Scientist: The feature that stands out at this site is a lone glutamate, in a loop beside helices that supply nearly everything else a binder can touch. The target is the bacterial small ribosomal subunit protein bS20, which helps organize 16S ribosomal RNA. What are the two starting sequences?

Colleague: The target is this chain: MPNIQSAKKRLRQSLVRRGRNRSAKSTIKTAIKRLQASVQAKEFDAARAQLTSLSKLLDQTASKGIIHSNKASRTKSRLSHFVKKAAAA
The starting binder, a nanobody, is this one: QVQLQESGGGLVQAGGSLRLSCAGSGREFWKYSPAWFRQAPGKEREFVSSIHWALGLTVYRDSVKGRFTIARDNAANAVYLQMNSLKPEDTAVYYCAARPSPGGLRYWGQGTQVTVSS

The predicted pose of the binder on its target:
């Protein structure tokens, strides 16, 4: 039978987890914006370095269950093609 | 306008360390995700590292990852590049750079020479 202290512990852990998930998603969004800005400025070596870092962040975030692995894979693929096409133009 | 001043360059033996500093003027420096670039003689300028000022999100070119560390100091309005395990191929003029807006022109410091001898 769970006691009141066990329920309080679960609530605290849930609030911490929710805050980390929100922060992780916001960090991904910011990293995508920075990649897009580098591409817009035609700084393609910076964009490639940013893509490598963002790909690792997406994989780490998916492994923690914060985003679905399919979302991480699709996002990596779309951003990689975006950088490749912009660099070839 | 953002004004950037690099310091900390010099001559070091391979395997050694150096710490570069970049002081930015004005609070707008913080919005522009300061970055380090380098240029070896006869080569084009290349990206080394950047940091998102607010989030601390760091980016490194692959060839320096694990050896170089970018860090910010909000109180000093400065950014640093700690360079460890230096190699002769790291020899270059290192530039601090910032961009006033996404897709806008970069502002560049004067550069600081780093020479790594074997």
């Amino acid at each position: 039978m769970p006691n009141i202290q066990s329920a309080k512990k679960r609530l605290r852990q849930s609030l911490v987890r929710r805050g980390r998930n929100r922060s992780a998603k916001s960090t991904i969004k910011t990293a995508i914006k920075r990649l897009q800005a580098s591409v817009q400025a035609k700084e393609f070596d910076a964009a490639r370095a940013q893509l490598t870092s963002l790909s690792k962040l997406l994989d780490q975030t998916a492994s923690k269950g914060i985003i679905h692995s399919n979302k991480a894979s699709r996002t990596k693929s779309r951003l990689s093609h975006f950088v490749k096409k912009a660099a070839a133009a | 306008q953002v004004q950037l001043q690099e310091s900390g360059g010099g001559l070091v033996q391979a395997g050694g360390s150096l710490r570069l500093s970049c002081a930015g003027s004005g609070r707008e420096f913080w919005k522009y995700s300061p970055a380090w670039f380098r240029q070896a003689p006869g080569k084009e300028r290349e990206f080394v590292s950047s940091i998102h000022w607010a989030l601390g999100l760091t980016v490194y070119r692959d060839s320096v990852k694990g050896r170089f560390t970018i860090a910010r100091d909000n109180a000093a309005n400065a950014v640093y590049l700690q360079m460890n395990s230096l190699k002769p191929e790291d020899t270059a003029v290192y530039y601090c750079a910032a961009r006033p807006s996404p897709g806008g022109l970069r502002y560049w410091g004067q550069g600081t020479q780093v020479t790594v001898s074997s």
Numbers simply count along each chain, so they are not a standard antibody scheme. The structures are models, and every statement about binding here is a prediction drawn from them, not a measurement.

Scientist: So the glutamate is the target's Glu43. What holds the nanobody there?

Colleague: In the model, binder Arg99 and Arg106, both in CDR3, form salt bridges with it. Binder Phe47 packs on target Asp45, Ala46 and Ala49, and its backbone hydrogen-bonds to Asp45. From CDR2, His52 packs on target Thr30 and Arg34, Leu55 on Thr30, and Val59 on Ala49 and Gln50.

Scientist: The first round pairs L57T in CDR2 with G103S in CDR3. Leu57 lightly touches target Thr27 and Ala31; Gly103 grazes Ala37, Gln40 and Ala41. Is the variant predicted to bind more strongly?

Colleague: No, it appears to bind much more weakly, so the starting design remains the running best. The variant's pose is too uncertain to read new contacts from. Threonine is smaller and more polar than leucine, which may cost greasy contact, but the pair doesn't separate the two effects.

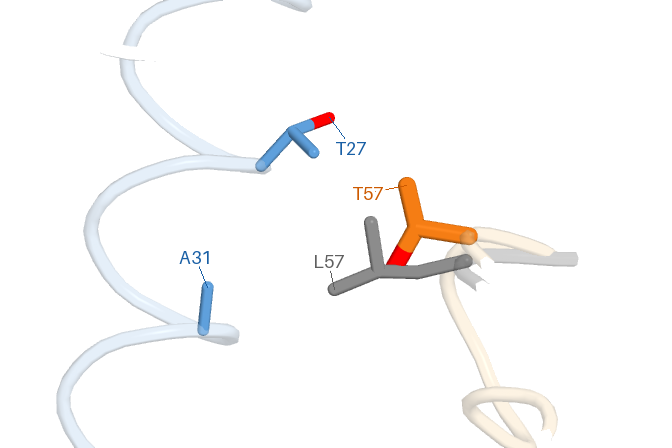
L57T, with the old side chain gray, the new one orange and target Thr27 and Ala31 blue; the variant is laid onto the earlier design's pose. The close-ups each come from a single predicted structure, whose polar contacts are dashed; some don't hold up in repeat predictions, and the text doesn't count them.

Scientist: Next come L55I and L57V, both in CDR2. Leu55 packs on target Thr30, while Leu57 lightly touches Thr27 and Ala31. Would this variant outcompete the running best?

Colleague: Plausibly it would lose, by a clear margin in the predictions. Again the model settles on no trustworthy pose. Both replacements are still hydrophobic, so side-chain shape may matter here as well as greasiness.

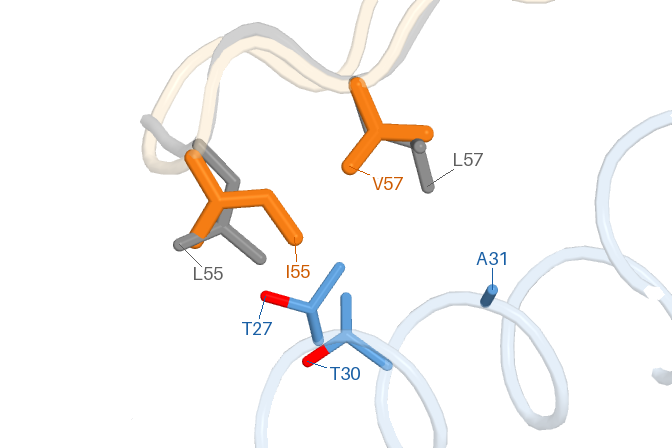
L55I and L57V, with target Thr27, Thr30 and Ala31.

Scientist: Now K31Y, alone in CDR1. Lys31 has no lasting contact with the target. Would the complex be more or less stable?

Colleague: Less stable, by prediction, and the starting design stays in place. The new tyrosine can't be placed reliably, and since the lysine touches nothing steadily, the contacts don't explain the loss.

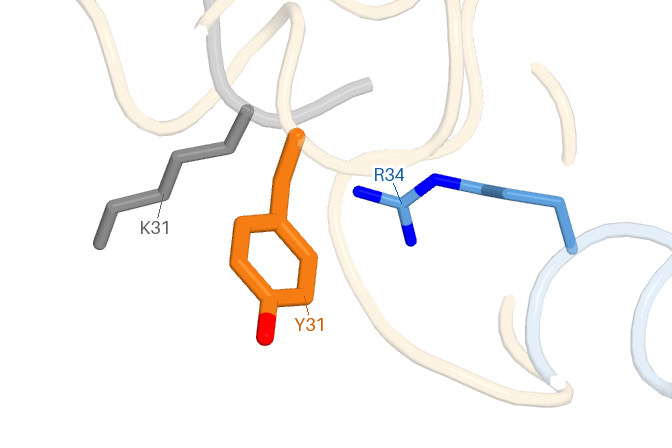
K31Y, with target Arg34.

Scientist: S33E is also a single CDR1 substitution. Ser33 only brushes target Arg34. Is the variant predicted to bind more strongly?

Colleague: Yes, it appears to bind more strongly, and S33E is carried forward in the new running best. Glu33 now packs on target Arg34 and forms a salt bridge with it. The likely reason is opposite charge: an acid meets a base where serine offers none.

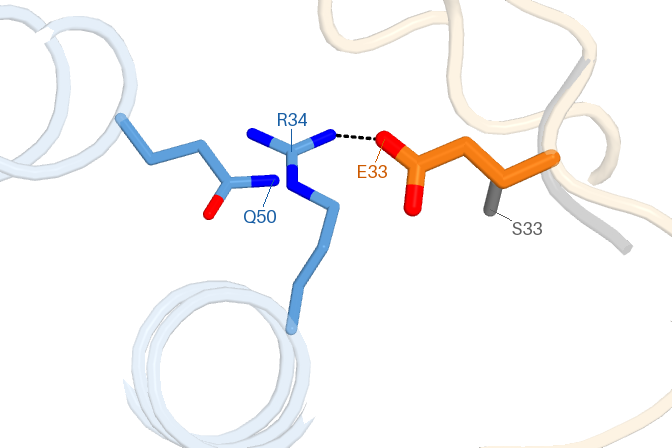
S33E, with target Arg34 and Gln50.

Scientist: With Glu33 kept, H52R changes CDR2. His52 packs on target Thr30. Would this variant outcompete the running best?

Colleague: No, plausibly it would lose, and heavily. Its predicted pose is unreliable, so the arginine's contacts are unknown. One plausible inference is repulsion, because the substitution brings a full positive charge to a site that includes target Arg34.

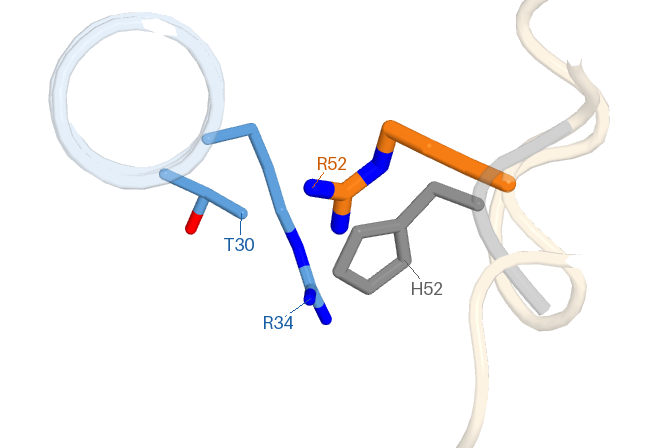
H52R, with target Thr30 and Arg34.

Scientist: R99P and R106F alter both CDR3 arginines at once. Each has a salt bridge with target Glu43, and Arg106 also packs on it. Is the complex more or less stable?

Colleague: Far less stable, the predictions say, so the running best is unchanged. The nanobody adopts a different pose: Pro99 grazes target Ser38 and Gln50, and Phe106 packs on Glu43 and Ala46. Neither new side chain has a charge to pair with Glu43, which probably hurts, though the pair can't show which change costs more.

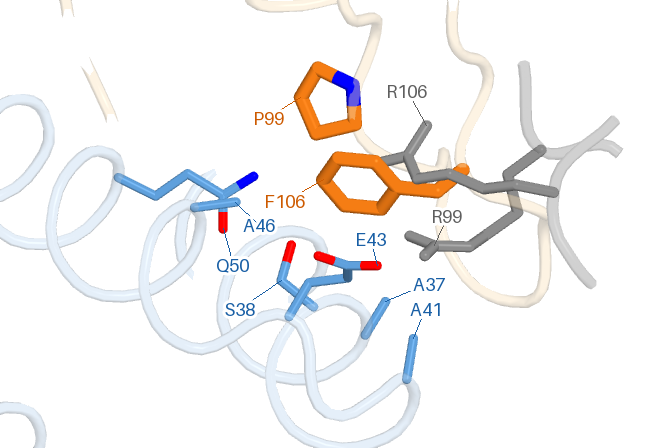
R99P and R106F, with target Ala37, Ser38, Ala41, Glu43, Ala46 and Gln50.

Scientist: L55F in CDR2 now comes with P102A in CDR3. Leu55 packs on target Thr30, and Pro102 lightly touches Ala37. Does the variant appear to bind more strongly?

Colleague: No, its predicted binding appears comparable, so neither substitution is kept. Phe55 still packs on target Thr30, while Ala102 loses its slight contact. Phenylalanine is also hydrophobic, which may be why it can stand in for leucine.

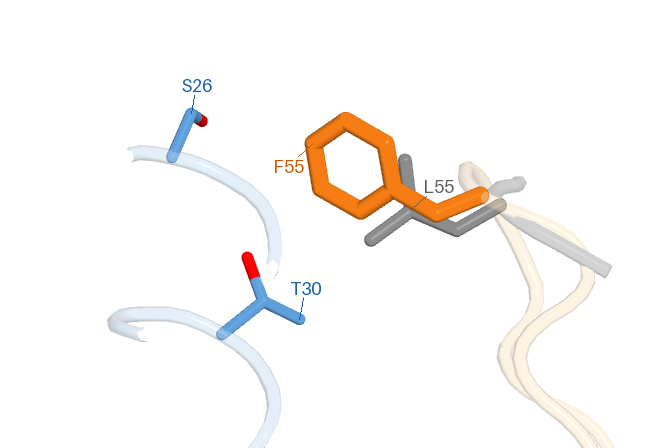
L55F, with target Ser26 and Thr30.

Scientist: P102A returns, this time with G103S. Pro102 grazes target Ala37; Gly103 grazes Ala37 and Gln40. Would this one outcompete the running best?

Colleague: Plausibly not; the two look evenly matched in the predictions, and the running best stands. Ala102 keeps the faint touch on target Ala37, and Ser103 holds nothing steadily. With so little contact before or after, a small effect is unsurprising. It also hints that L57T caused most of the first round's loss, although that round had a different background.

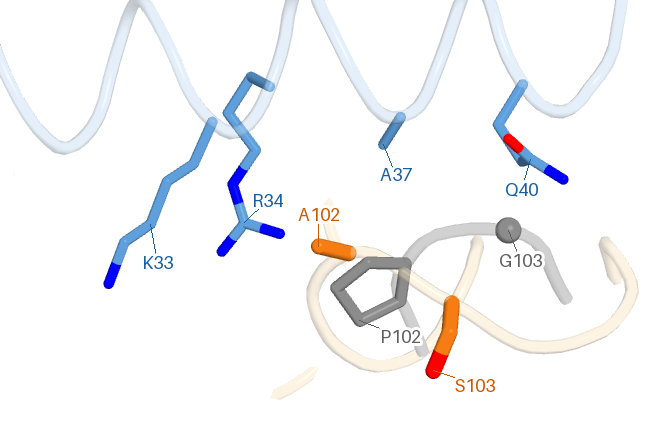
P102A and G103S, with target Lys33, Arg34, Ala37 and Gln40.

Scientist: Next, E28T in CDR1 joins P102D in CDR3. Glu28 has no steady contact, and Pro102 only brushes target Ala37. Would the complex be more or less stable?

Colleague: More stable, by prediction. E28T and P102D join S33E in the running best. Yet neither Thr28 nor Asp102 makes a steady contact, and binder Leu57 loses its packing on target Thr27. The contacts don't explain the gain, and the pair doesn't say which substitution brings it.

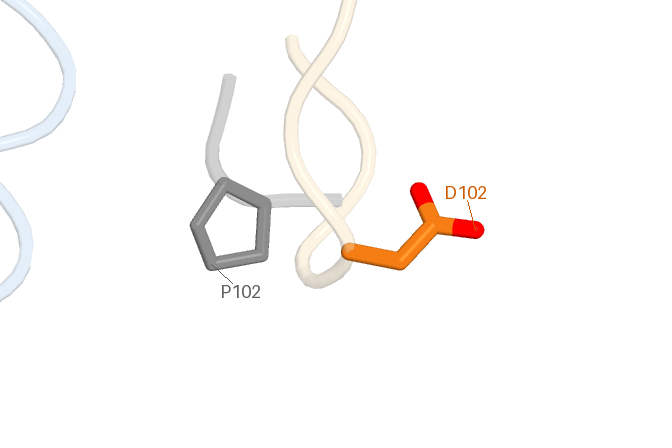
P102D, with the old binder laid onto the new pose; no target residue is close enough to be drawn.

Scientist: R99P now appears alone. Arg99 has its salt bridge with target Glu43. Is this variant predicted to bind more strongly?

Colleague: No, it appears to bind far more weakly, and Arg99 stays. Pro99 has no steady contact, and packing disappears elsewhere: binder His52 from target Arg34, and Leu57 from Ala31. Proline can't replace arginine's charge, the likeliest cause. This round isolates the substitution, so the predicted penalty belongs to R99P itself.

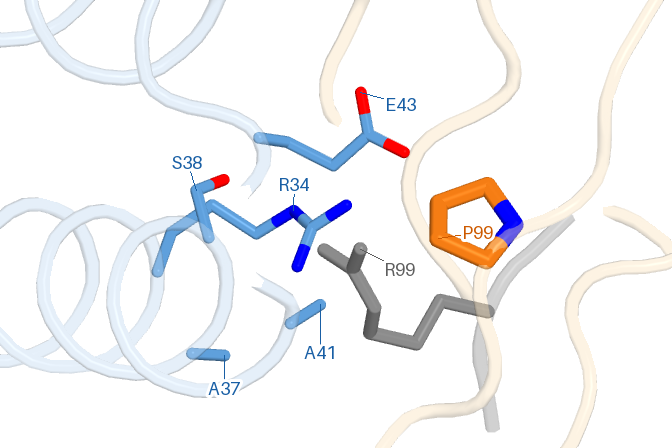
R99P, with target Arg34, Ala37, Ser38, Ala41 and Glu43.

Scientist: L57G and R99G put glycine at two positions. Leu57 packs on target Ala31, and Arg99 pairs with Glu43. Would the variant outcompete the running best?

Colleague: Plausibly it would lose by a wide margin, so neither glycine is adopted. No dependable pose emerges. Glycine has no side chain to supply either the greasy contact or the charge, but the shares of the predicted loss can't be divided.

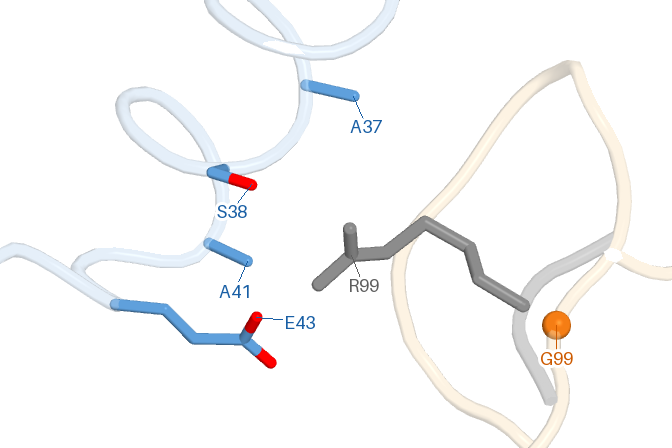
R99G, laid onto the earlier design's pose, with target Ala37, Ser38, Ala41 and Glu43.

Scientist: L55M and L57M put methionine at two CDR2 positions. Leu55 packs on target Thr30 and Leu57 on Ala31. More or less stable?

Colleague: About equally stable, by prediction, so the leucines remain. Met55 packs on target Thr27 instead of Thr30. Met57 keeps Ala31 and adds Ser53 and the target's own Leu57. Methionine is also long and hydrophobic, which probably lets it serve here.

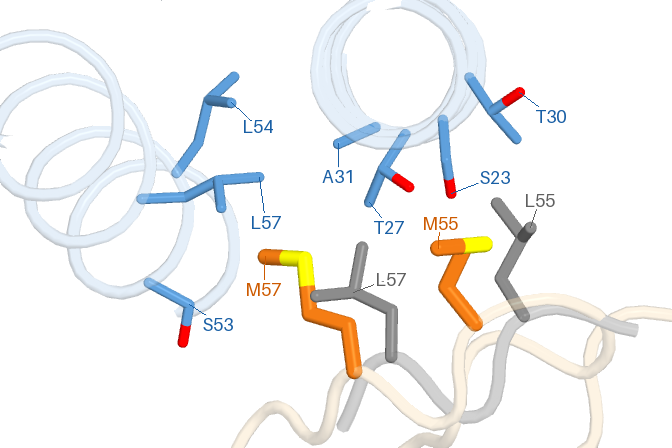
L55M and L57M, with target Ser23, Thr27, Thr30, Ala31, Ser53, Leu54 and Leu57.

Scientist: R99F comes with S101N, both in CDR3. Arg99 pairs with target Glu43, and Ser101 lightly touches Arg34. Does this variant appear to bind more strongly?

Colleague: No, the prediction is much weaker binding, and the running best is untouched. The modelled pose can't be trusted in detail. Phenylalanine is large but uncharged, so bulk alone may not replace Arg99. Any part played by Asn101 is unresolved.

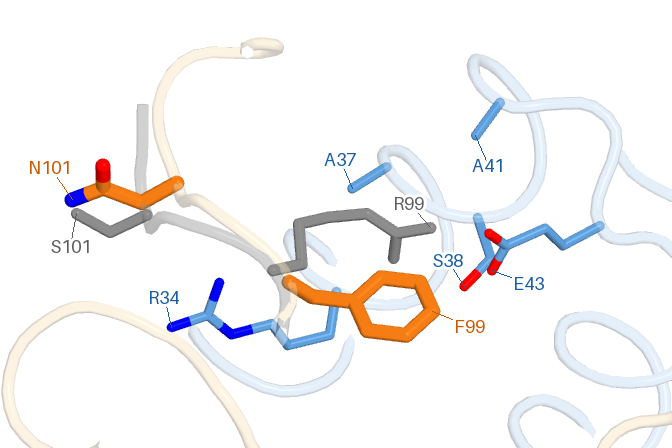
R99F and S101N, laid onto the earlier design's pose, with target Arg34, Ala37, Ser38, Ala41 and Glu43.

Scientist: E33M and R99N remove a charge from each of two loops. Glu33 packs on target Arg34; Arg99 has its salt bridge with Glu43. Would the variant outcompete the running best?

Colleague: No, plausibly it would lose badly, so Glu33 and Arg99 are retained. There is no reliable pose to inspect. Asparagine is polar but uncharged, and methionine can't offer Arg34 an opposite charge. Both changes may contribute to the predicted loss.

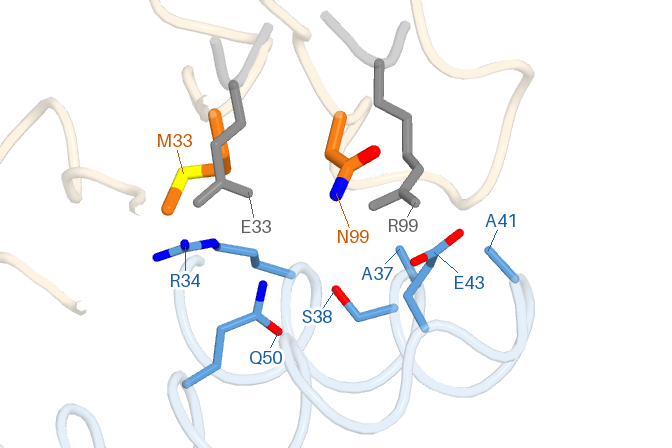
E33M and R99N, with target Arg34, Ala37, Ser38, Ala41, Glu43 and Gln50.

Scientist: H52L and L57K swap the character of two CDR2 positions. His52 packs on target Thr30 and Arg34, and Leu57 on Ala31. What happens to the complex's stability?

Colleague: It is predicted to fall sharply, and the substitutions are dropped. The pose shifts. Leu52 packs on target Gln50, while Lys57 sits near Lys56, a like charge that probably works against binding. Binder Leu55 trades target Thr30 for Ala31 and Ser53, and Phe37 gains packing on Glu43. Binder Thr58 loses its backbone hydrogen bond to Ser53, and Val59 its packing on Gln50.

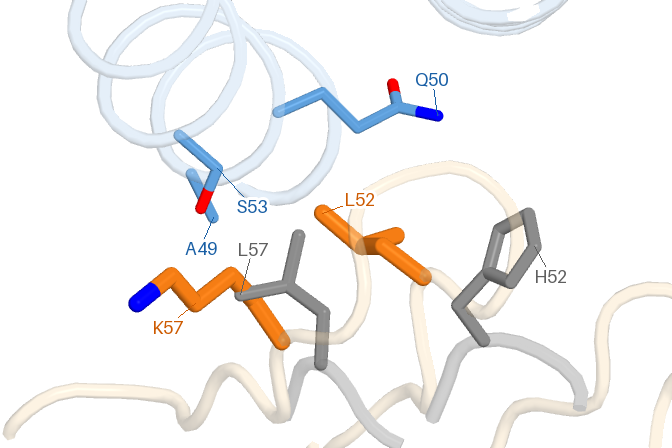
H52L and L57K, with the old binder laid onto the new pose and target Ala49, Gln50 and Ser53.

Scientist: V59L in CDR2 is paired with R106I in CDR3. Val59 packs on target Ala49, Gln50 and Ser53; Arg106 packs on Glu43 and forms a salt bridge with it. Is stronger binding predicted?

Colleague: No, binding appears far weaker, so valine and arginine stay. The pose is too unsure to give new contacts. Isoleucine can't pair with Glu43's charge, a probable cost, but the larger Leu59 could also be at fault.

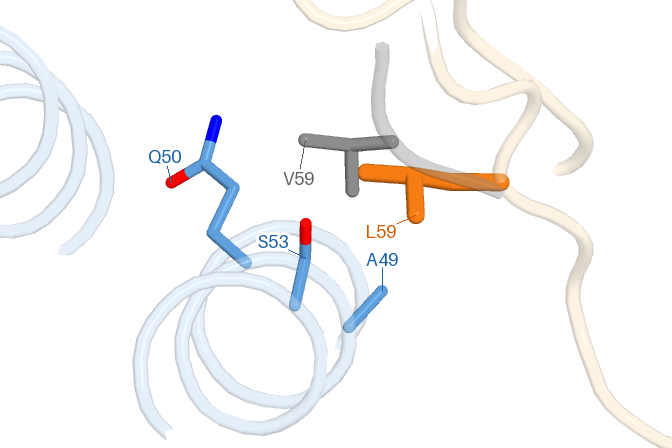
V59L, with target Ala49, Gln50 and Ser53.

Scientist: E33R reverses a charge in CDR1, and P100E adds an acid in CDR3. Glu33 packs on target Arg34, which Pro100 lightly touches. Would this variant outcompete the running best?

Colleague: Plausibly it would lose, and by a lot. The model gives no firm pose. Arg33 would bring like charge toward target Arg34, a reasonable suspect. Glu100 brings an acid near the same residue without rescuing the pair, and its own effect is unknown.

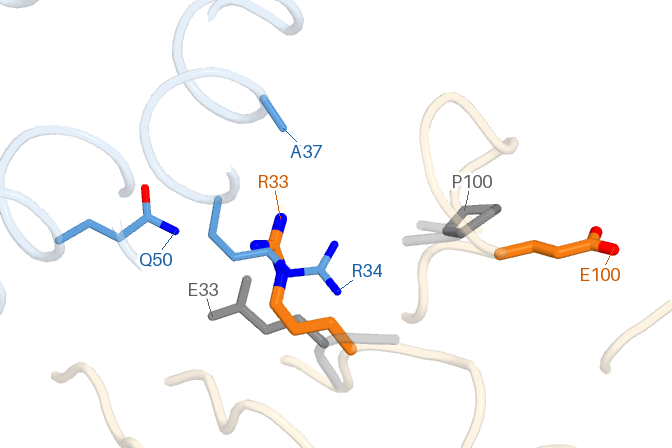
E33R and P100E, laid onto the earlier design's pose, with target Arg34, Ala37 and Gln50.

Scientist: S101P and G104N both alter CDR3. Ser101 grazes target Arg34, and Gly104 has no steady contact. More or less stable?

Colleague: More stable, by prediction, and both enter the running best. Pro101 still only grazes target Arg34, but Asn104 packs on Gln40, and binder Arg99 gains packing on Arg34. Asparagine has a polar side chain where glycine has none, which may help, though Pro101 could share the credit.

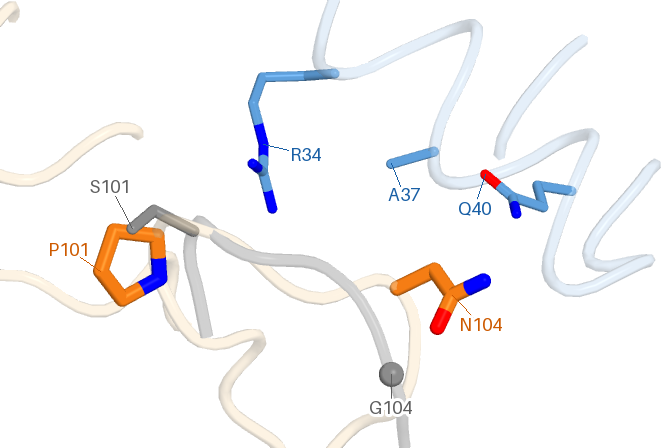
S101P and G104N, with target Arg34, Ala37 and Gln40.

Scientist: Which design finishes as the overall best?

Colleague: That one, carrying E28T, S33E, S101P, P102D and G104N, and predicted to bind far better than the start: QVQLQESGGGLVQAGGSLRLSCAGSGRTFWKYEPAWFRQAPGKEREFVSSIHWALGLTVYRDSVKGRFTIARDNAANAVYLQMNSLKPEDTAVYYCAARPPDGNLRYWGQGTQVTVSS
Its modelled interface is confident. Alongside the contacts already described, binder Arg61 forms a salt bridge with target Asp45, and Arg99 hydrogen-bonds to Ser38.

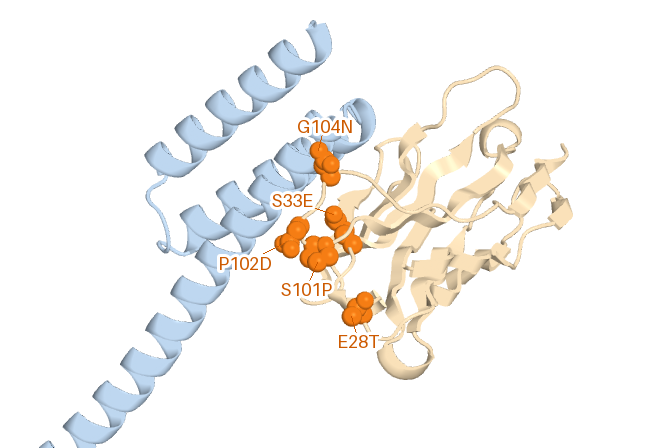
The whole final complex, target pale blue and binder pale orange, with side chains that differ from the start as orange spheres.

Scientist: What, then, does this target want from a binder?

Colleague: The predictions favor a positive charge facing Glu43. Arginine at binder position 99 is the clearest case: proline fails alone, and glycine, phenylalanine and asparagine fail in pairs. Arginine at 106 looks valuable too, but its replacements were only tried in company.

Near target Arg34, they favor an acid at binder position 33, where glutamate helps on its own; methionine and arginine there sit in losing pairs. Histidine suits position 52: arginine alone is much worse, and leucine loses alongside L57K.

Against the helix around Thr27, Thr30 and Ala31, long hydrophobic side chains are favored at 55 and 57. Leucine and methionine look interchangeable at both, and phenylalanine seems tolerated at 55. Threonine, valine, glycine and lysine at 57 all occur in losing pairs, as does isoleucine at 55. Valine at 59 is the safer choice, though leucine was never tested alone.

Phe47 and Arg61 meet the Asp45 side of the site and were never varied, so their importance is only inferred from contacts. Asn104 with Pro101, and Asp102 with Thr28, are favored as pairs, with credit unassigned. Lys31 is better kept than changed to tyrosine, for no visible reason. Above all, the predictions advise against losing the charge at 99 or placing new positive charge near target Arg34 or Lys56.